Q: The target is a phage gp6-like head-tail connector protein from Arcobacteraceae: MIVQKVVPTQTDIDNILSLAVAKKFIKVIDIEDDTDIQDFINSAITEAQDITNRQFASATYEMYLSNFPGENFKFQKNPVQEIVSIEYMDINGVYQTIDSTSYYLFNEYEVGKIVFNTTPNVQIKNHKQAVRITFKSGYTTNFPADLRQWLKVRVSTLYEFREELTAGVSIAKNNHVDSILQRYRIRS

The starting design is a 68-residue minibinder: SAESRLYTLAMLLRSLRHMLRHGFGDRERVESEIRILEEQIEEFMEQNNLSYVESEDDDFRIEVFENN

Backbone model:
Amino acid sequence: MIVQKVVPTQTDIDNILSLAVAKKFIKVIDIEDDTDIQDFINSAITEAQDITNRQFASATYEMYLSNFPGENFKFQKNPVQEIVSIEYMDINGVYQTIDSTSYYLFNEYEVGKIVFNTTPNVQIKNHKQAVRITFKSGYTTNFPADLRQWLKVRVSTLYEFREELTAGVSIAKNNHVDSILQRYRIRS
Amino acid sequence: SAESRLYTLAMLLRSLRHMLRHGFGDRERVESEIRILEEQIEEFMEQNNLSYVESEDDDFRIEVFENN
């Protein structure tokens, strides 16, 4: 089971595509459509995240396992920025924290793995949620420019269609950038 | 080209349906825009003897082809 413990903030979303950058791309100056354009940004980000199987805006996840992950374990929310904590449920049902020096994050071809320096030697409760891993995923300073370009184009397409309906004239432009998403797709 | 234009319209429709599914924007407005675009796409496909399919798997690809 995996849960988004901390959702992206507006600052995290802006790091991916800010309203100002989107407006500059589509050449909108006024503030009349700001709410609509932000909706387009949020929609474009989640759409691309679904297609690529990636987290863009930084988010914190909490994952529950019945036991410590083995050597074939792979994170399902990538790219992984850091492992915040690994916890286990002791025989009394109380979560205890594994020493953070006993493991590390290893990113292999943009998929996060966990490597244990010391095999956990603890008594763990027989429970479906016996292990809790808290981790952060998404981009901070290295969001790919061509993924951002795809987002800009998608936002402009949504905006132009709405303008087209208002003006009564169809101006559908060719938006051949979807190969970008295929190149970034992480197979699950 | 007609194929490229249909591809763009199909991707736009996918984006609007994504907005509706996730609750971005005004629901009634997005629903109306979807209906208008669906009609435009049907007209365009008939005029140009084209169709498209969306991938059923995680690929999320759109393929445009001529009818025969």

How does it sit?

A: Its first helix lays L12, L16 and M19 around target L158, while S15 and H18 hydrogen-bond to target E47. The second helix covers target F161 and L165, and a later loop reaches target Q182 and R185. All structures here, and all gains or losses, are computed estimates rather than measurements.

Q: True or false: S15→N + H18→N + D59→Q would boost affinity.

A: False; predicted affinity drops sharply, with no reliable pose. In the parent, S15 hydrogen-bonds to target E47 and R154, H18 to target S43, T46 and E47, and D59 pairs with target R185. The amides may fail to reproduce this network, but no single change can be blamed.

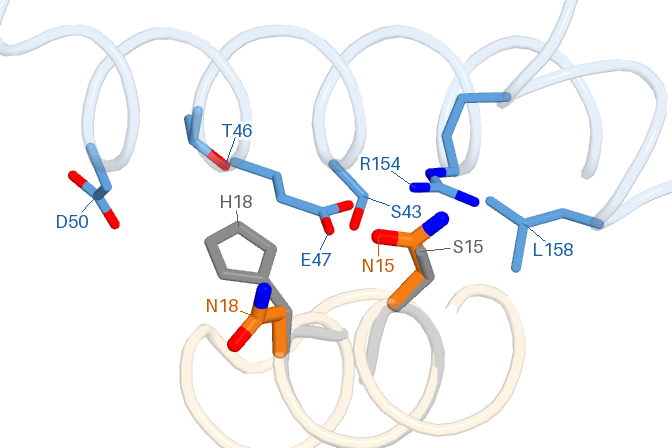
H18→N + S15→N overlaid on the parent's pose near target S43, T46, E47 and R154, with old side chains gray, new ones orange and target residues blue. Throughout, dashed lines are the polar contacts of just the one model drawn; the text goes by what most predictions agree on, which may be fewer bonds.

Q: Should I prioritize R14→H + G25→L + L37→W?

A: No; predicted binding falls steeply, and placement is uncertain. The parent's G25 backbone hydrogen-bonds to target D39, L37 rests on target F161, and R14 grazes target E47 and I51. Added bulk might distort the loop or crowd the interface.

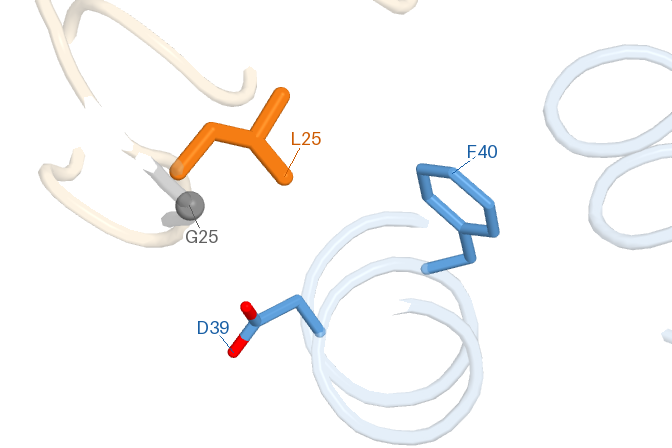
G25→L overlaid on the parent's pose near target D39 and F40.

Q: Would L37→G alone be a gain or a loss?

A: A large predicted loss, without a dependable pose. Glycine removes the side chain touching target F161 and may also loosen the binder's second helix.

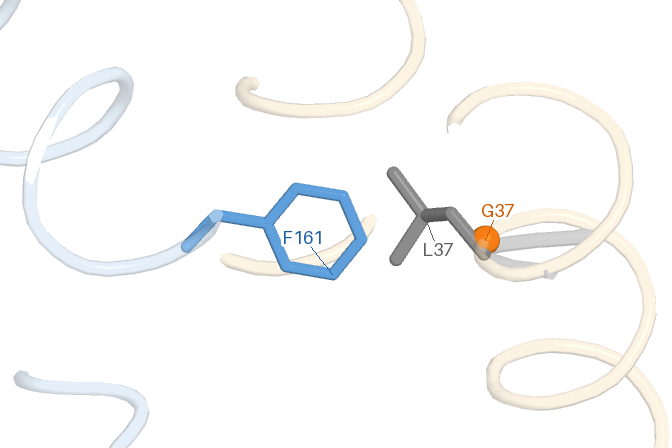
L37→G overlaid on the parent's pose beside target F161.

Q: What's the binding outcome of L9→F + L37→Q + Q40→V?

A: A large predicted reduction, with no trustworthy placement. Binder L9 only brushes target A172, and Q40 target F161. Polar glutamine may suit that aromatic ring less than L37 does, though its effect isn't isolated.

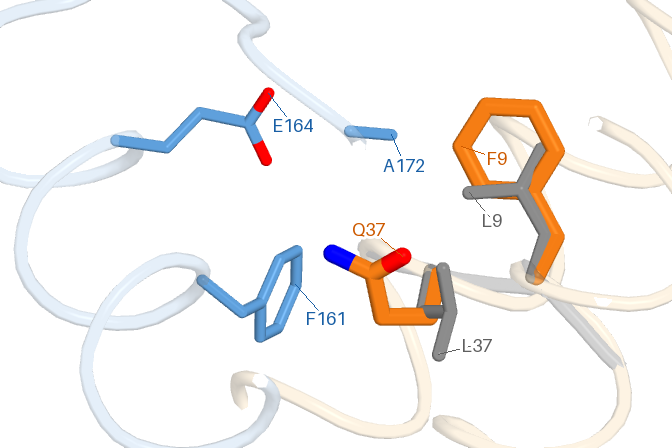
L9→F + L37→Q overlaid on the parent's pose near target F161, E164 and A172.

Q: Which binds more tightly, S4→H + H18→F + F60→R or the parent?

A: The parent, by a wide predicted margin. Binder position 4 switches its hydrogen bond from target H176 to N175. F18 lies against target E47 and D50 but cannot make histidine's hydrogen bonds, and R60 gives up phenylalanine's packing against target D50 and I51.

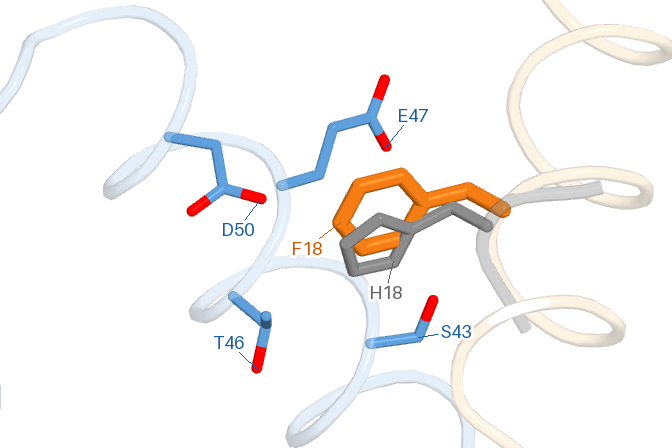
H18→F near target S43, T46, E47 and D50.

Q: True or false: E33→M would boost affinity.

A: False; predicted affinity goes down. Methionine still touches target F161 and L165, but the salt bridge to target R162 becomes mere packing, suggesting that the charge matters. Binder F24 also loses contact with target T46.

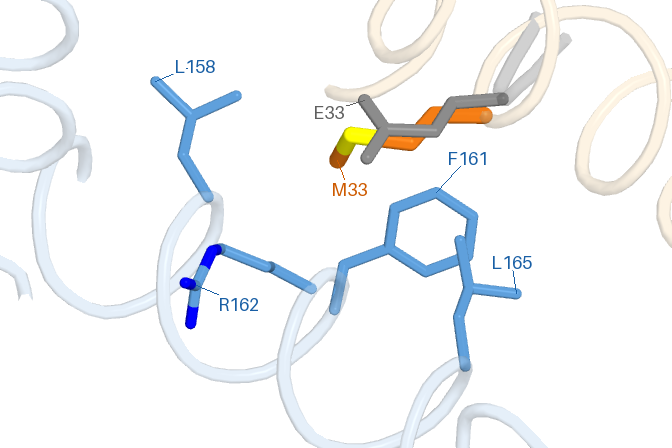
E33→M near target F161, R162 and L165.

Q: Should I prioritize G25→A + E33→L + L37→K?

A: No; this candidate is predicted to bind far worse and has no convincing pose. Likely liabilities are losing the salt bridge to target R162, placing a charge by target F161, and restricting the loop that meets target D39.

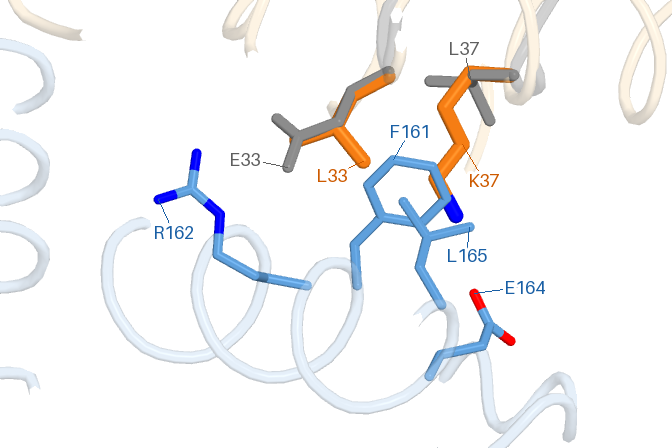
E33→L + L37→K overlaid on the parent's pose near target F161, R162 and L165.

Q: Would R29→K + E33→I + D59→E be a gain or a loss?

A: A large predicted loss, leaving the pose uncertain. The parent's residues form salt bridges with target D36, R162 and R185, respectively. Isoleucine cannot form one, while the other changes keep their charge but alter their reach.

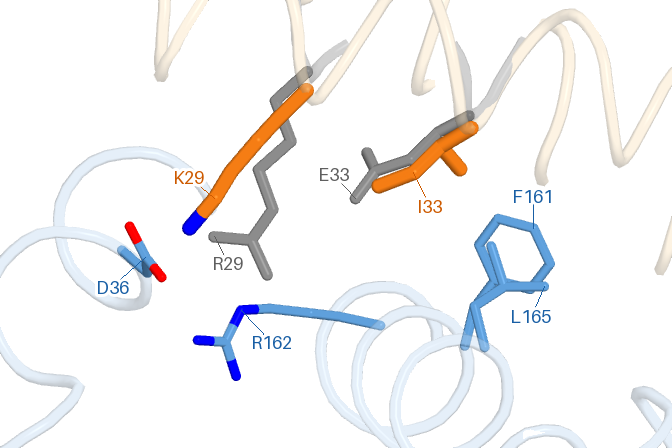
E33→I + R29→K near target D36, F161, R162 and L165.

Q: What's the outcome of Q40→I?

A: A large reduction in predicted binding, with no reliable placement. Binder Q40 hardly meets target F161, so the contacts don't explain it.

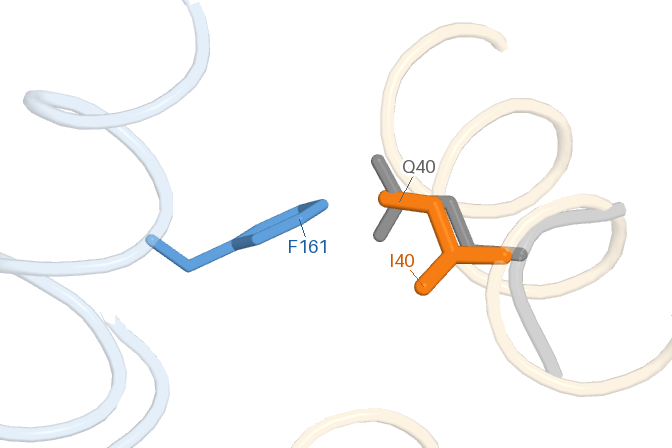
Q40→I overlaid on the parent's pose beside target F161.

Q: Compare T8→S + I36→V + R61→F with the parent: which binds more tightly?

A: The candidate is predicted to, and becomes the parent. S8 turns a glancing contact into a hydrogen bond with target N174, and V36 stays against target L165. F61 rests on target Q182 and R185, where arginine only skims Q182. Binder Y7 loses its hydrogen bond to target D178. No change earns the credit alone.

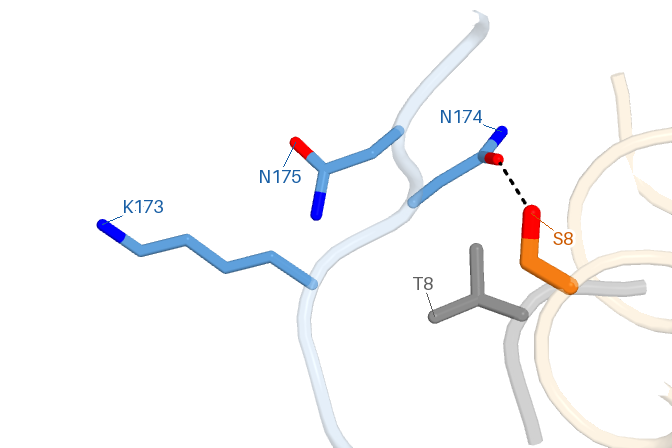
T8→S near target K173, N174 and N175.

Q: True or false: M11→E would boost affinity.

A: True; predicted affinity goes up, and the change carries forward. Glutamate keeps methionine's contact with target D178 and adds a salt bridge to target R154. That apparently outweighs having like charges close together: binder E11 by target D178, and binder R14 by target R154.

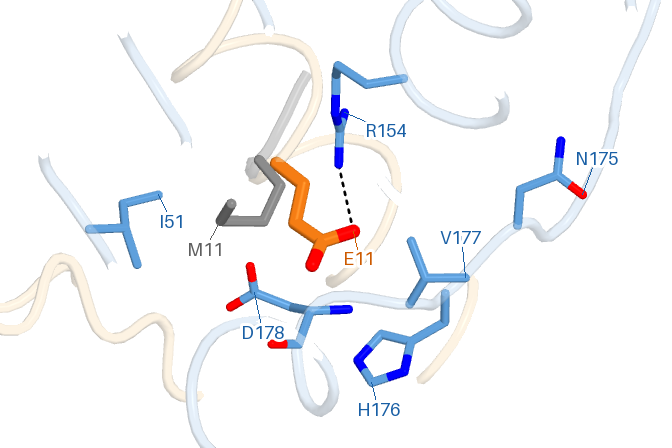
M11→E near target R154, H176 and D178.

Q: Should I prioritize L12→F?

A: No; predicted binding falls sharply. The ring keeps target L158 and F161 but trades T157 for L165. Binder L16 loses contact with target L158 and F161, and binder M19 with target L158. The larger residue seems to displace its neighbors, at a cost that new contacts with target D39 and R162 don't repay.

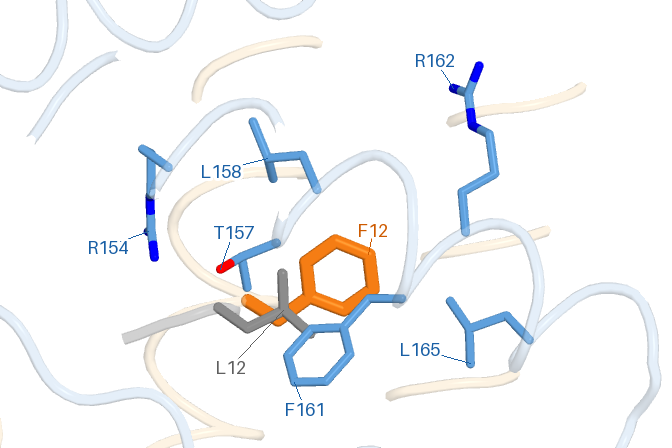
L12→F near target T157, L158, F161 and L165.

Q: Would E11→Q + L16→M + E33→S be a gain or a loss?

A: A large predicted loss. Q11 hydrogen-bonds to target R154 instead of forming a salt bridge, M16 loses target L158, and S33 loses target R162 and L165. New hydrogen bonds, including those to the target backbone at N174 and H176, apparently cannot compensate.

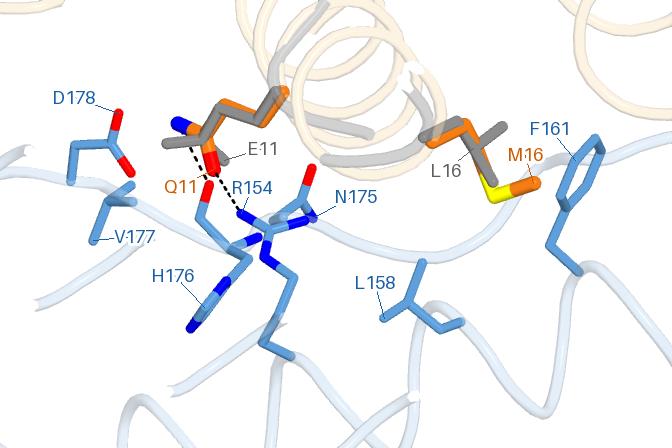
E11→Q + L16→M near target R154, L158, F161 and H176.

Q: What's the binding outcome of R5→Q + L37→A + D59→G?

A: A predicted improvement, making this the parent. Q5 drops a hydrogen bond to the target's K173 backbone, G59 releases target Q182 and R185, and binder L12 loses target L158. However, binder S8 and E11 gain hydrogen bonds to target H176, and V36 joins A37 against target F161. Alanine favors helices, perhaps explaining why it is tolerated at position 37 where glycine is not, though the backgrounds differ.

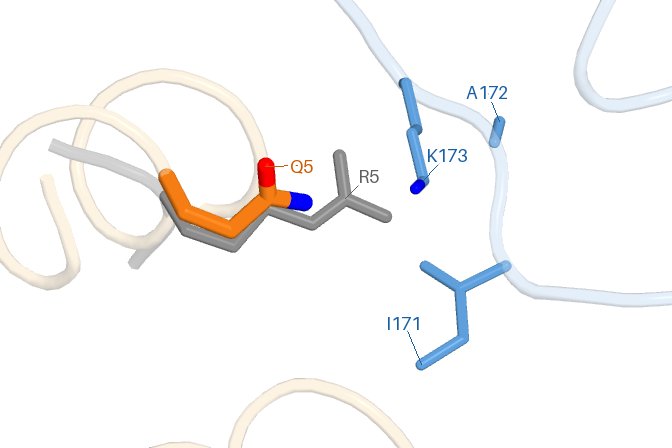
R5→Q near target I171, A172 and K173.

Q: Which binds more tightly, E11→F + M19→L + H22→Y or the parent?

A: The parent, by far, in the predictions; the candidate has no dependable pose. Phenylalanine cannot keep E11's polar links to target R154 and H176. Leucine may also fit target F40, S43 and L158 less well than M19, while binder H22 only grazes target D50.

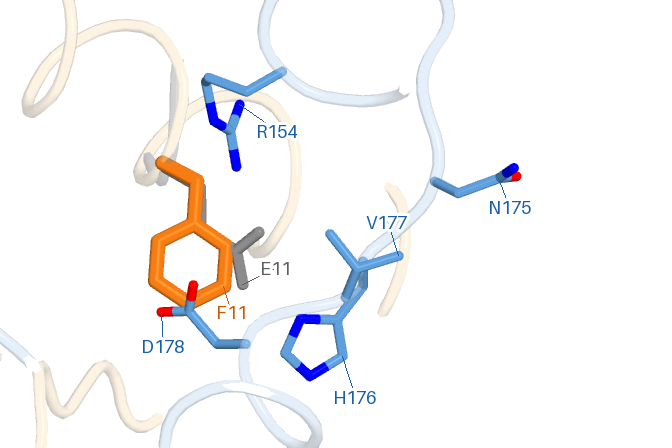
E11→F overlaid on the parent's pose near target R154, H176 and D178.

Q: True or false: Y7→N would boost affinity.

A: False; predicted affinity drops steeply. Tyrosine lies against target H176, whereas asparagine just brushes target D178. The binder shifts, and its S8 and E11 lose their hold on target H176, suggesting that the ring supports those contacts.

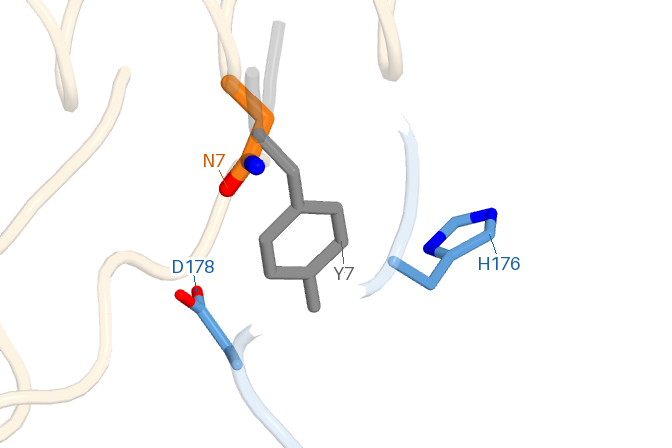
Y7→N near target H176 and D178.

Q: Which design comes out best?

A: The one carrying R5→Q + T8→S + M11→E + I36→V + L37→A + D59→G + R61→F, predicted to bind far better than the start: SAESQLYSLAELLRSLRHMLRHGFGDRERVESEIRVAEEQIEEFMEQNNLSYVESEDDGFFIEVFENN

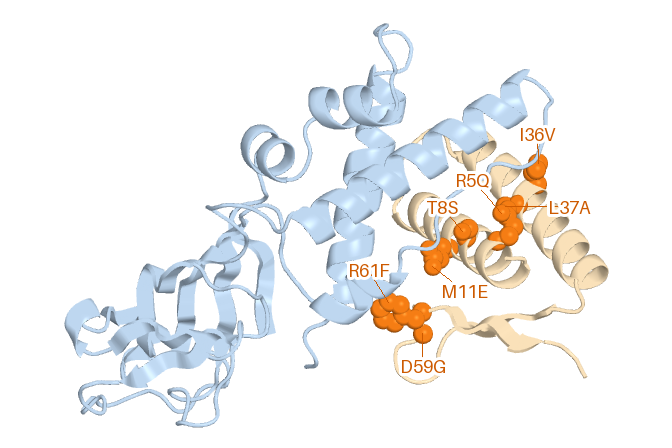
The final complex, with the target pale blue, the binder pale orange and side chains that differ from the start as orange spheres.

Q: What does this target want from a binder?

A: The predictions favor aliphatic side chains at binder L12, L16 and M19 over the patch around target L158 and F161, with small V36 and A37 sufficient alongside. Around these, they favor acidic E11 and E33 facing target R154 and R162, and aromatic Y7 against target H176. Less directly supported are binder S15 and H18 hydrogen-bonding to target E47, R29 pairing with target D36, and F60 and F61 covering target I51.

They disfavor a bulky ring at binder position 12, glycine at 37, isoleucine at 40, asparagine at 7, and neutral replacements for the acids at 11 and 33.